The target is RsbW, a serine-protein kinase from cyanobacteria (Cyanophyceae). Its binding site spans several helices and a neighbouring loop, with exposed leucines and a tyrosine lying among charged side chains.

Target sequence: MSILTFPADLDALNSIGKHILSQAQAVGLPKKRAYKLRLAVDELVTNIINYGYAQTPGHNQISIELEADENKLTVTMVDTGIAYDPRDRQFDQSILSLEAEERPIGGLGIFLALQSVDEFTYEVKGDKNISCLVMNLDSADND

The starting design is a helical minibinder of 87 residues that faces the site with its second, third and fourth helices.

Starting sequence: HHEDMAFFFRLLRENLGNLDVALAALSRRTPNLELLLGARRVIRYARAGSAERRGEIRIDIEAILGEDPDFFREVMRNADEVHRLLQ

Here is the predicted structure of the unmutated complex.
Amino acid sequence: MSILTFPADLDALNSIGKHILSQAQAVGLPKKRAYKLRLAVDELVTNIINYGYAQTPGHNQISIELEADENKLTVTMVDTGIAYDPRDRQFDQSILSLEAEERPIGGLGIFLALQSVDEFTYEVKGDKNISCLVMNLDSADND
Amino acid sequence: HHEDMAFFFRLLRENLGNLDVALAALSRRTPNLELLLGARRVIRYARAGSAERRGEIRIDIEAILGEDPDFFREVMRNADEVHRLLQ
């Protein structure tokens, strides 16, 4: 078991993704599911950077721990930014537009991330925000 | 798949200043999770600033959409075109 700490910036996304894939593959998560997990982590890290740390200049970090047992792989991510539980937003398709105007597309990336993992929990403990993603092992479709 | 991605790429080319419009429109057209995940990766691919980063994202897209090699090649051909248009 290891906990790695990454700079909370977009330049760290590749390193985080490689770490997720390496650990997922080591525990036998099927390739497509490992990439779904990596993409979900990518979206959540991006969200933490863009919303959680938006008002905090400088040296922010995200801690990432992967733990596995015979039944599941768990990814635990910890940040100290502004709390933002992605489950509190629903994707709102009414913001869709074919015009060239810039419009925020609230929640689509997070919606896709939450659909890509088997379980997601979010918890605030003191000054820490804890995001937990779970991928079940032993089945490609969890049947 | 082919028709949905052709729609997506048409919208990307029409909305180079705001690529997320194309993804949002695709999400209203299909609930297919893999297609939507792949399309979101295509946007990151098109915006990526280096060939190394694009190569990494291509691997992600292949892992999600690569079961049909002809479809995957068409997706990547179009993604490369959008990237060139953004330059």

Every structure and effect described here is a computational prediction, not a measurement. Each variant is made from and compared with the baseline, the best design up to that point.

## Ala24Tyr

Would Ala24Tyr make predicted binding weaker or stronger? Probably neither, so the baseline stays. On binder helix 2, alanine rests against the target's Leu96. Tyrosine also reaches target Leu108 and hydrogen-bonds to the backbone of Gly106, but these additions bring no clear benefit.

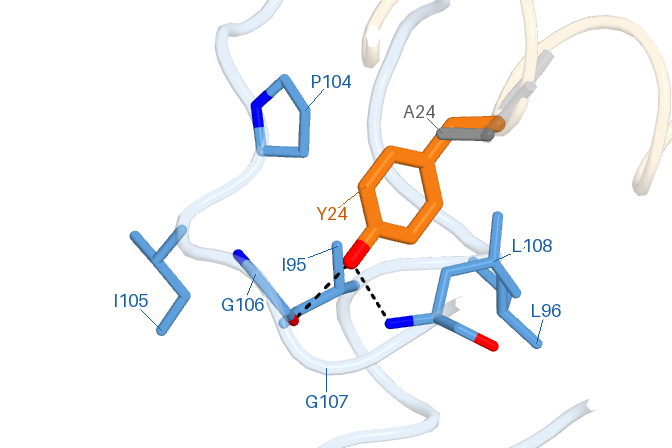
Ala24Tyr, with the old side chain gray, the new one orange, and target residues including Leu96, Gly106 and Leu108 blue. Throughout, dashed lines are the polar contacts of just the one model drawn; the discussion ignores those that don't recur across predictions.

## Arg41Lys

Will Arg41Lys let the binder engage the target more strongly? No, far less strongly, by prediction. On helix 3, arginine lies against target Leu39 and forms a salt bridge with Asp42, although the target's positive Arg38 is close. Lysine keeps the charge, yet the binder can no longer be placed reliably. Charge alone is apparently not what this position needs.

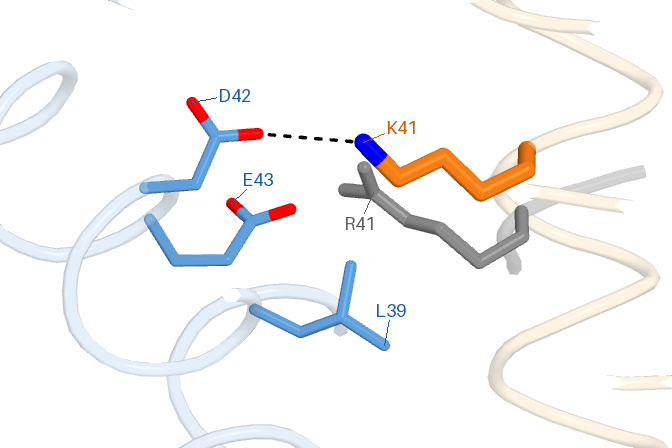
Arg41Lys beside target Leu39, Asp42 and Glu43.

## Glu34Asp

Does Glu34Asp raise, lower or preserve predicted binding? It raises it, and this variant becomes the baseline. The helix 3 glutamate pairs with target Lys36, whereas aspartate forms salt bridges with both Lys32 and Lys36. The shorter side chain seems to hold its negative charge better between them. Elsewhere, binder Leu33 gains contact with target Ser116, while binder Glu56 loses its hydrogen bond to target Asn14.

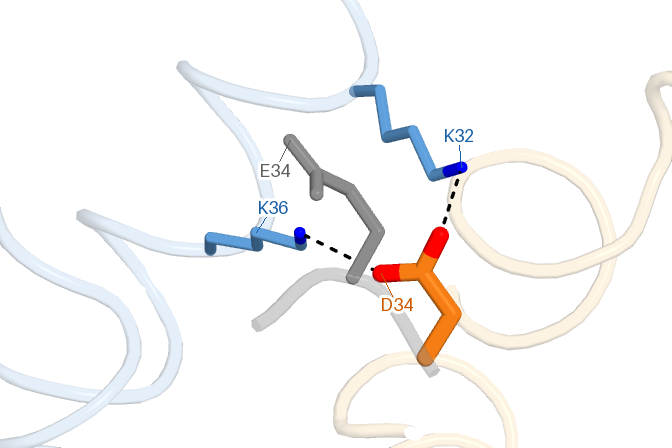
Glu34Asp with target Lys32 and Lys36.

## Ile64Arg

Does Ile64Arg retain, exceed or fall short of the baseline's predicted binding? It falls far short. This helix 4 isoleucine only grazes target Lys32 and Leu39, but with arginine no dependable binding arrangement emerges. A long, charged side chain may be hard to accommodate beside a leucine and a lysine.

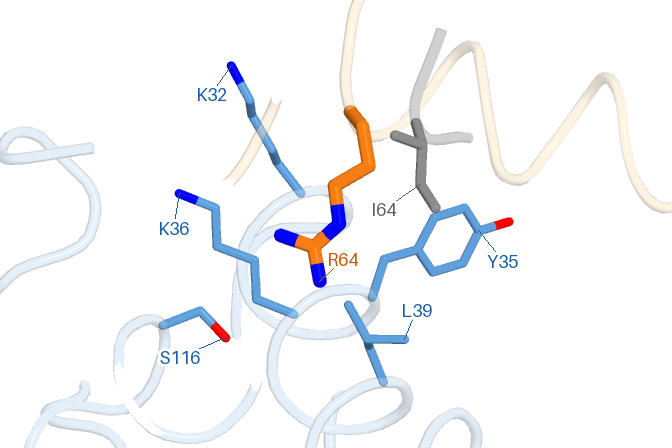
Ile64Arg among target Lys32, Tyr35, Lys36 and Leu39.

## Asp34Tyr

Would the Asp34Tyr variant bind more weakly than the baseline, or more strongly? Far more weakly, the prediction says, and its position on the target becomes uncertain. A bulky, neutral ring cannot replace aspartate's salt bridges to target Lys32 and Lys36, which supports the case for a small acidic residue here.

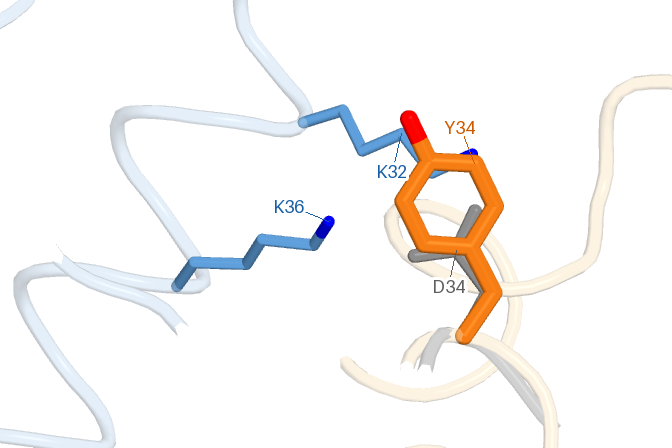
Asp34Tyr laid onto the earlier design's pose, beside target Lys32 and Lys36.

## Leu36Phe

Will Leu36Phe give the binder a stronger hold? No, the expected hold is much weaker. The helix 3 leucine sits against target Leu112, and phenylalanine leaves no trustworthy pose to inspect. Both side chains are hydrophobic, so the likely trouble is the size and shape of the ring.

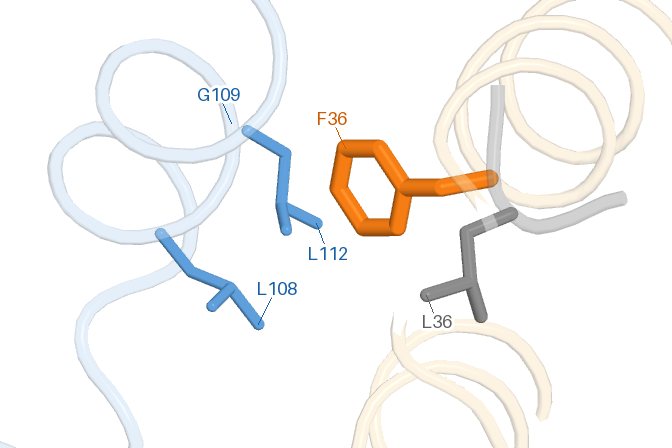
Leu36Phe near target Leu108, Gly109 and Leu112.

## Asp20Trp and Ile59Met

Do Asp20Trp and Ile59Met together raise, lower or preserve modelled binding? They lower it sharply. On helix 2, tryptophan keeps aspartate's contact with target Ile105. On helix 4, methionine largely loses isoleucine's packing against target Tyr35. The whole binder also shifts, and this variant cannot tell us how the blame divides.

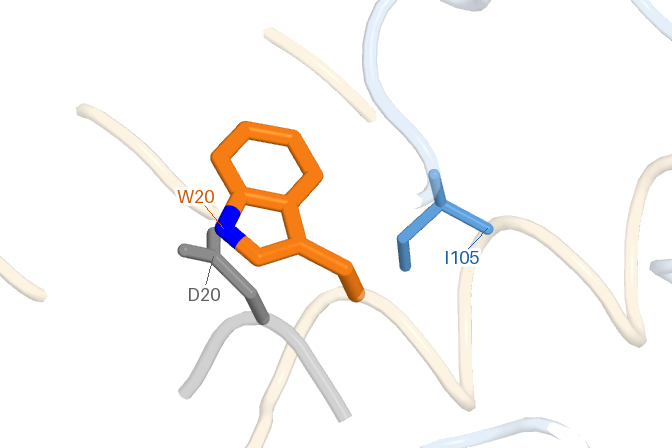
Asp20Trp beside target Ile105.

## Ile59Tyr

Does Ile59Tyr match, beat or trail the baseline in predicted binding? It roughly matches it, and isoleucine stays. The new ring only brushes target Tyr35, where isoleucine packs properly. Close contact from this binder position therefore seems dispensable.

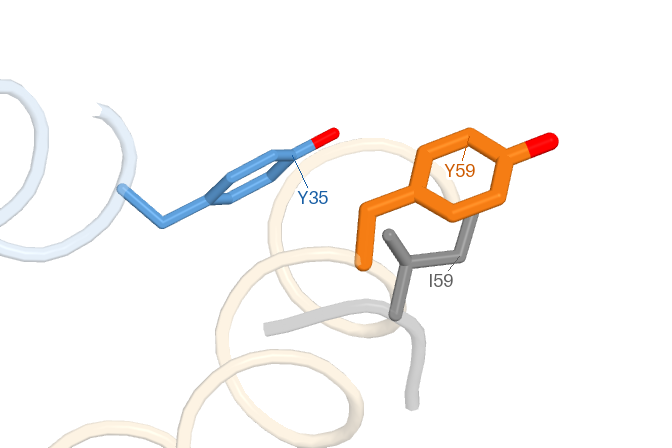
Ile59Tyr next to target Tyr35.

## Ala24Leu

Would Ala24Leu weaken or strengthen computed binding? Probably neither, and it is not kept. In the current baseline, alanine skims target Arg103, Ile105 and Leu108. Leucine likewise makes only glancing contact with Arg103 and Leu108, so its extra hydrophobic surface appears to go unused.

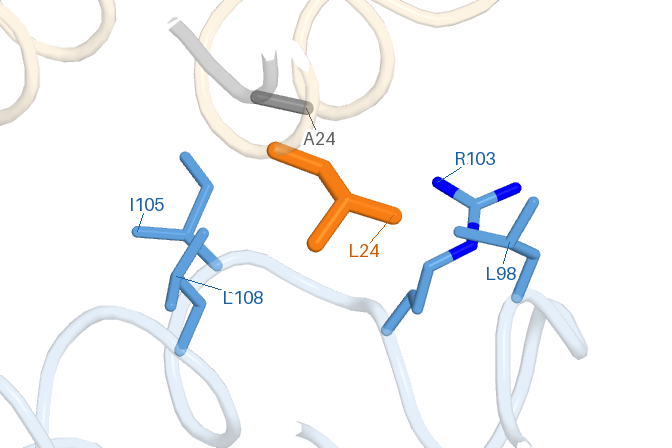
Ala24Leu with target Leu98, Arg103, Ile105 and Leu108.

## Ile64Glu

Will Ile64Glu help the binder engage more strongly? No, predicted binding is far weaker. Glutamate hardly reaches target Lys32 and gives up isoleucine's light touch on Leu39. Binder Glu67 also loses its salt bridge to target Lys32, though other contacts form elsewhere. With both arginine and glutamate faring badly, binder position 64 seems to prefer a nonpolar residue.

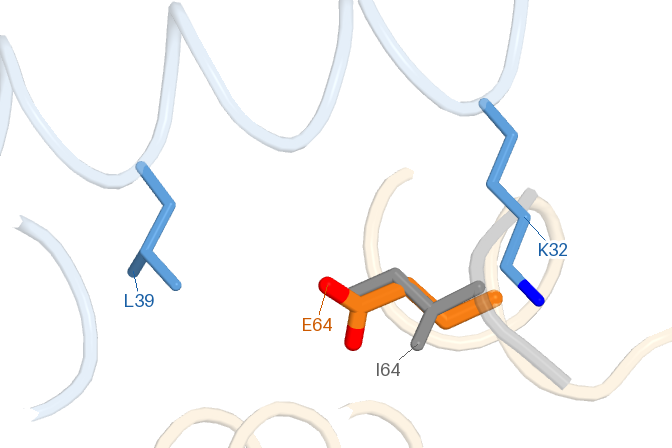
Ile64Glu near target Lys32 and Leu39.

## Asp60Tyr

Is Asp60Tyr expected to raise, lower or preserve binding? To lower it greatly. On helix 4, aspartate lies against target Tyr35 and pairs with Arg38. With tyrosine, the binder finds no convincing placement. The added bulk may be responsible, though this substitution also removes the charge.

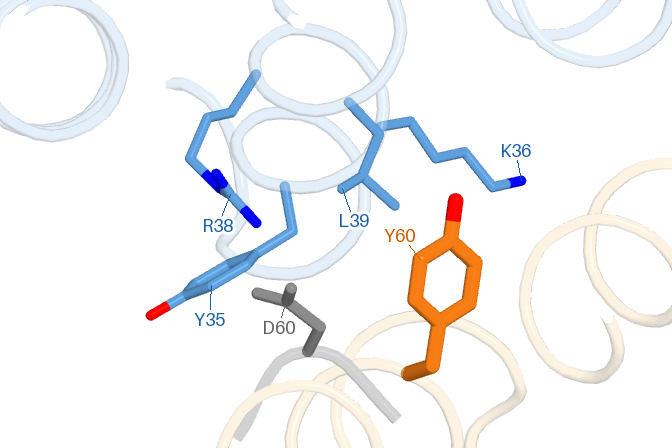
Asp60Tyr laid onto the earlier design's pose, with target Tyr35, Lys36, Arg38 and Leu39.

## Arg41Leu

Does Arg41Leu retain, exceed or fall short of the baseline's modelled binding? It far exceeds it and becomes the new baseline. Going into this comparison, the arginine touches target Leu39 and sits near Arg38, without its earlier salt bridge to Asp42. Leucine keeps the packing and removes the like-charge pairing. A preference for hydrophobic over positive side chains would also fit lysine's poor showing here.

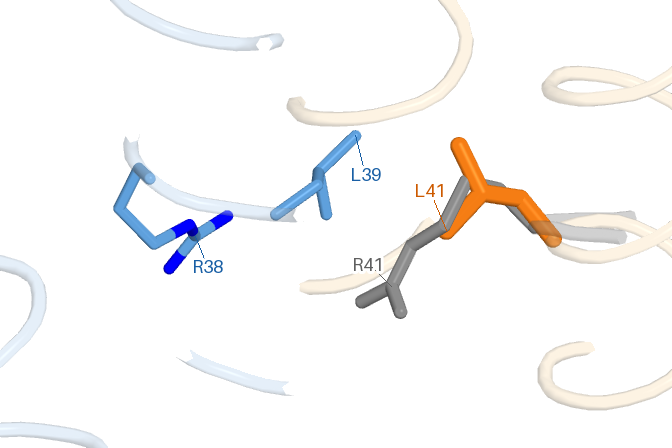
Arg41Leu beside target Arg38 and Leu39.

## Arg40Leu and Ile59Lys

Would Arg40Leu with Ile59Lys make binding weaker or stronger? Weaker, by prediction. On helix 3, leucine trades arginine's salt bridge with target Glu43 for packing against Leu39 and Glu43, while still touching Gly109. The new lysine maintains contact with target Tyr35.

The binder shifts, however, bringing its Asp60 near the target's like-charged Asp42 and separating its Glu67 from target Lys32. These changes may explain the decline, but neither substitution can be singled out.

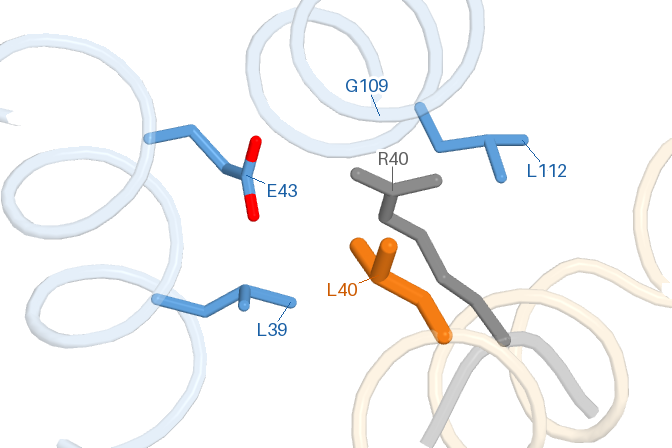
Arg40Leu with target Leu39, Glu43, Gly109 and Leu112.

## Asp20Trp

Will Asp20Trp alone let the binder engage more strongly? No, less strongly, according to the prediction. Aspartate rests on Ile105 in the target's loop, while tryptophan here only grazes Leu108 and Gly109. Binder Leu33 and Arg40 also lose their respective contacts with target Leu112 and Gly109, suggesting that the large ring disturbs the nearby fit.

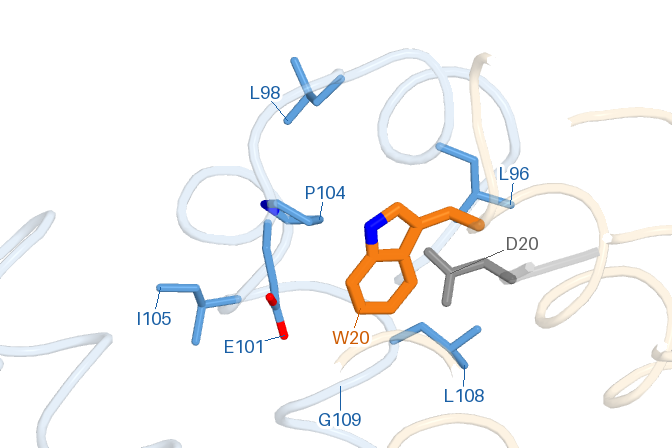
Asp20Trp among target residues including Ile105, Leu108 and Gly109.

## Val21Leu and Ala24Leu

Do Val21Leu and Ala24Leu raise, lower or preserve computed binding? They preserve it, leaving the baseline unchanged. On helix 2, position 21 makes no lasting target contact with either side chain. Binder Leu24 meets target Leu96 and Leu108 in place of alanine's contact with Ile105. Once again, enlarging this residue makes little difference.

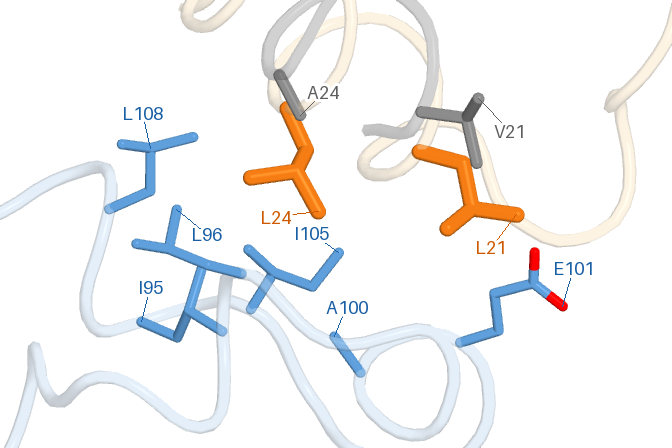
Val21Leu and Ala24Leu with target residues including Leu96, Ile105 and Leu108.

## Leu23Phe

Does Leu23Phe match, exceed or fall short of the baseline's expected binding? It falls short by a wide margin. The helix 2 leucine contacts target Leu108, and phenylalanine adds Leu112. Across the interface, though, binder Asp60 loses its salt bridge to target Arg38. Making room for the ring may compromise the wider fit.

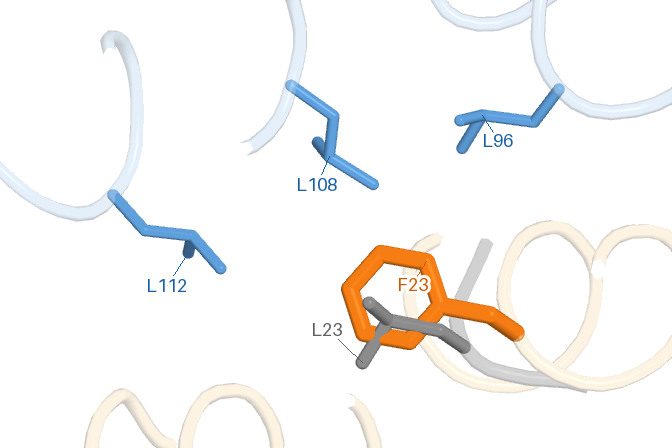
Leu23Phe with target Leu96, Leu108 and Leu112.

## Arg40Leu and Asp60Ser

Would Arg40Leu with Asp60Ser give weaker or stronger predicted binding? Stronger, and both substitutions join the baseline. Leucine again gives up the salt bridge and nestles against target Leu39, Glu43 and Gly109. Serine loses aspartate's salt bridge to target Arg38, only brushing that residue and Tyr35. As the binder shifts, its Leu23, Leu37 and Arg53 pick up contacts with target Leu112, Leu39 and Leu13, respectively.

The earlier Arg40Leu variant puts binder Asp60 near target Asp42, and a small, neutral serine plausibly avoids that repulsion without tyrosine's bulk. That variant also carries Ile59Lys, however, so the credit here belongs to the pair.

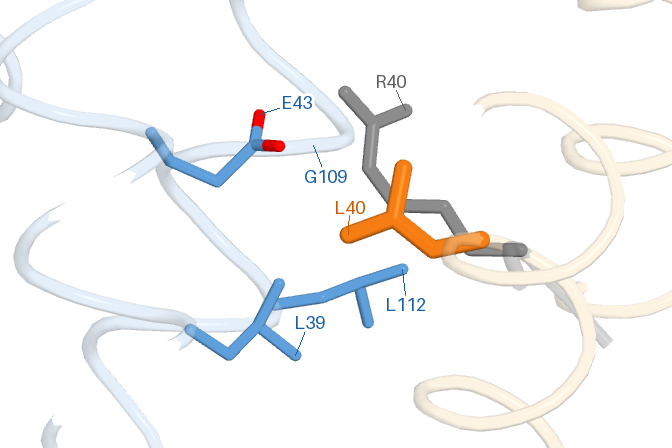
Arg40Leu amid target Leu39, Glu43, Gly109 and Leu112.

## Leu23Trp

Will Leu23Trp strengthen the binder's hold? No, the modelled hold is far weaker. Tryptophan touches target Leu108 and Leu112 just as leucine does, but the binder moves. Its Leu40 comes away from target Leu39 and Gly109, and its Arg53 from target Leu13. As with phenylalanine, an aromatic ring seems too bulky here.

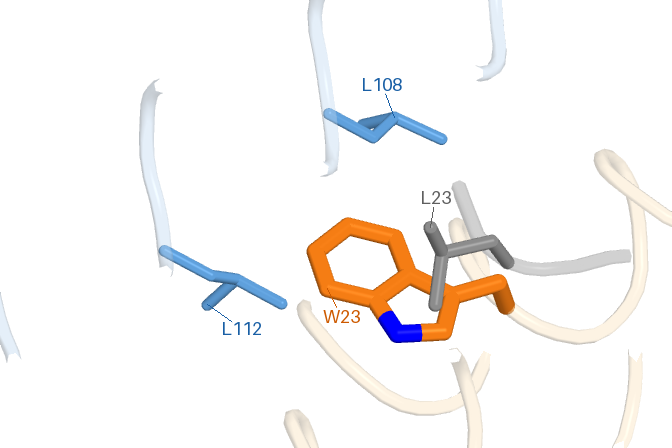
Leu23Trp beside target Leu108 and Leu112.

## Ala63Gln

Does Ala63Gln raise, lower or preserve predicted binding? It preserves it, and alanine stays. Both side chains reach from helix 4 to target Lys31 and Tyr35, so there appears to be room for glutamine but no new partner for it.

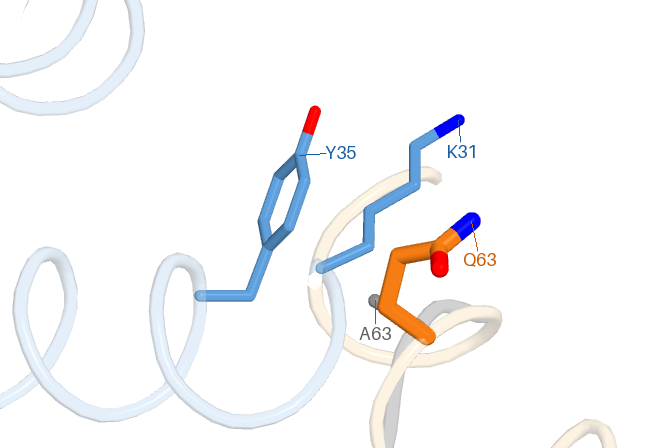
Ala63Gln with target Lys31 and Tyr35.

## What this target wants

The best design overall carries Glu34Asp, Arg40Leu, Arg41Leu and Asp60Ser. It ranks far above the start in predicted binding, and its interface is modelled with confidence.

Final sequence: HHEDMAFFFRLLRENLGNLDVALAALSRRTPNLDLLLGALLVIRYARAGSAERRGEIRISIEAILGEDPDFFREVMRNADEVHRLLQ

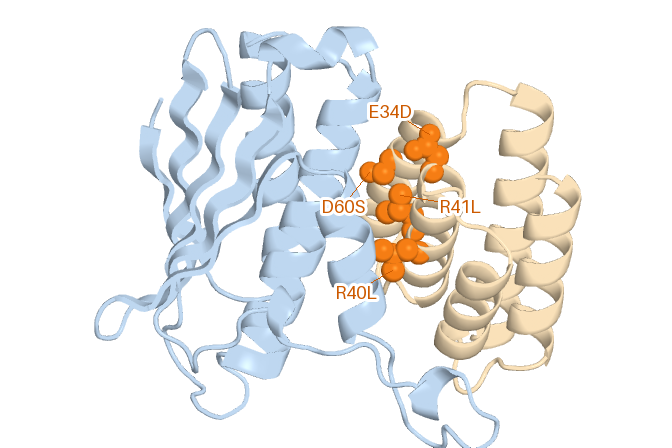
The final complex, with the target pale blue, the binder pale orange and the side chains that differ from the start as orange spheres.

The predictions favor a leucine-rich centre. Binder Leu37, Leu40 and Leu41 gather around target Leu39, while binder Leu23 and Leu36 cover the patch formed by target Leu108 and Leu112. Leucine at binder position 41 gives the clearest gain, and leucine at 40 is favored when paired with serine at 60.

Around that centre, they favor complementary charges, especially a short acidic side chain at binder position 34 to meet target Lys32 and Lys36. In the final model, binder Arg44, Arg53 and Glu56 also pair with target Glu43, Asp42 and Arg38, respectively, though no variant tests those binder positions.

Larger side chains at binder positions 24 and 63 bring no evident reward. The predictions argue against aromatic residues at 20, 23, 34, 36 and 60, against a positive charge at 41, and against either charge in place of the isoleucine at 64.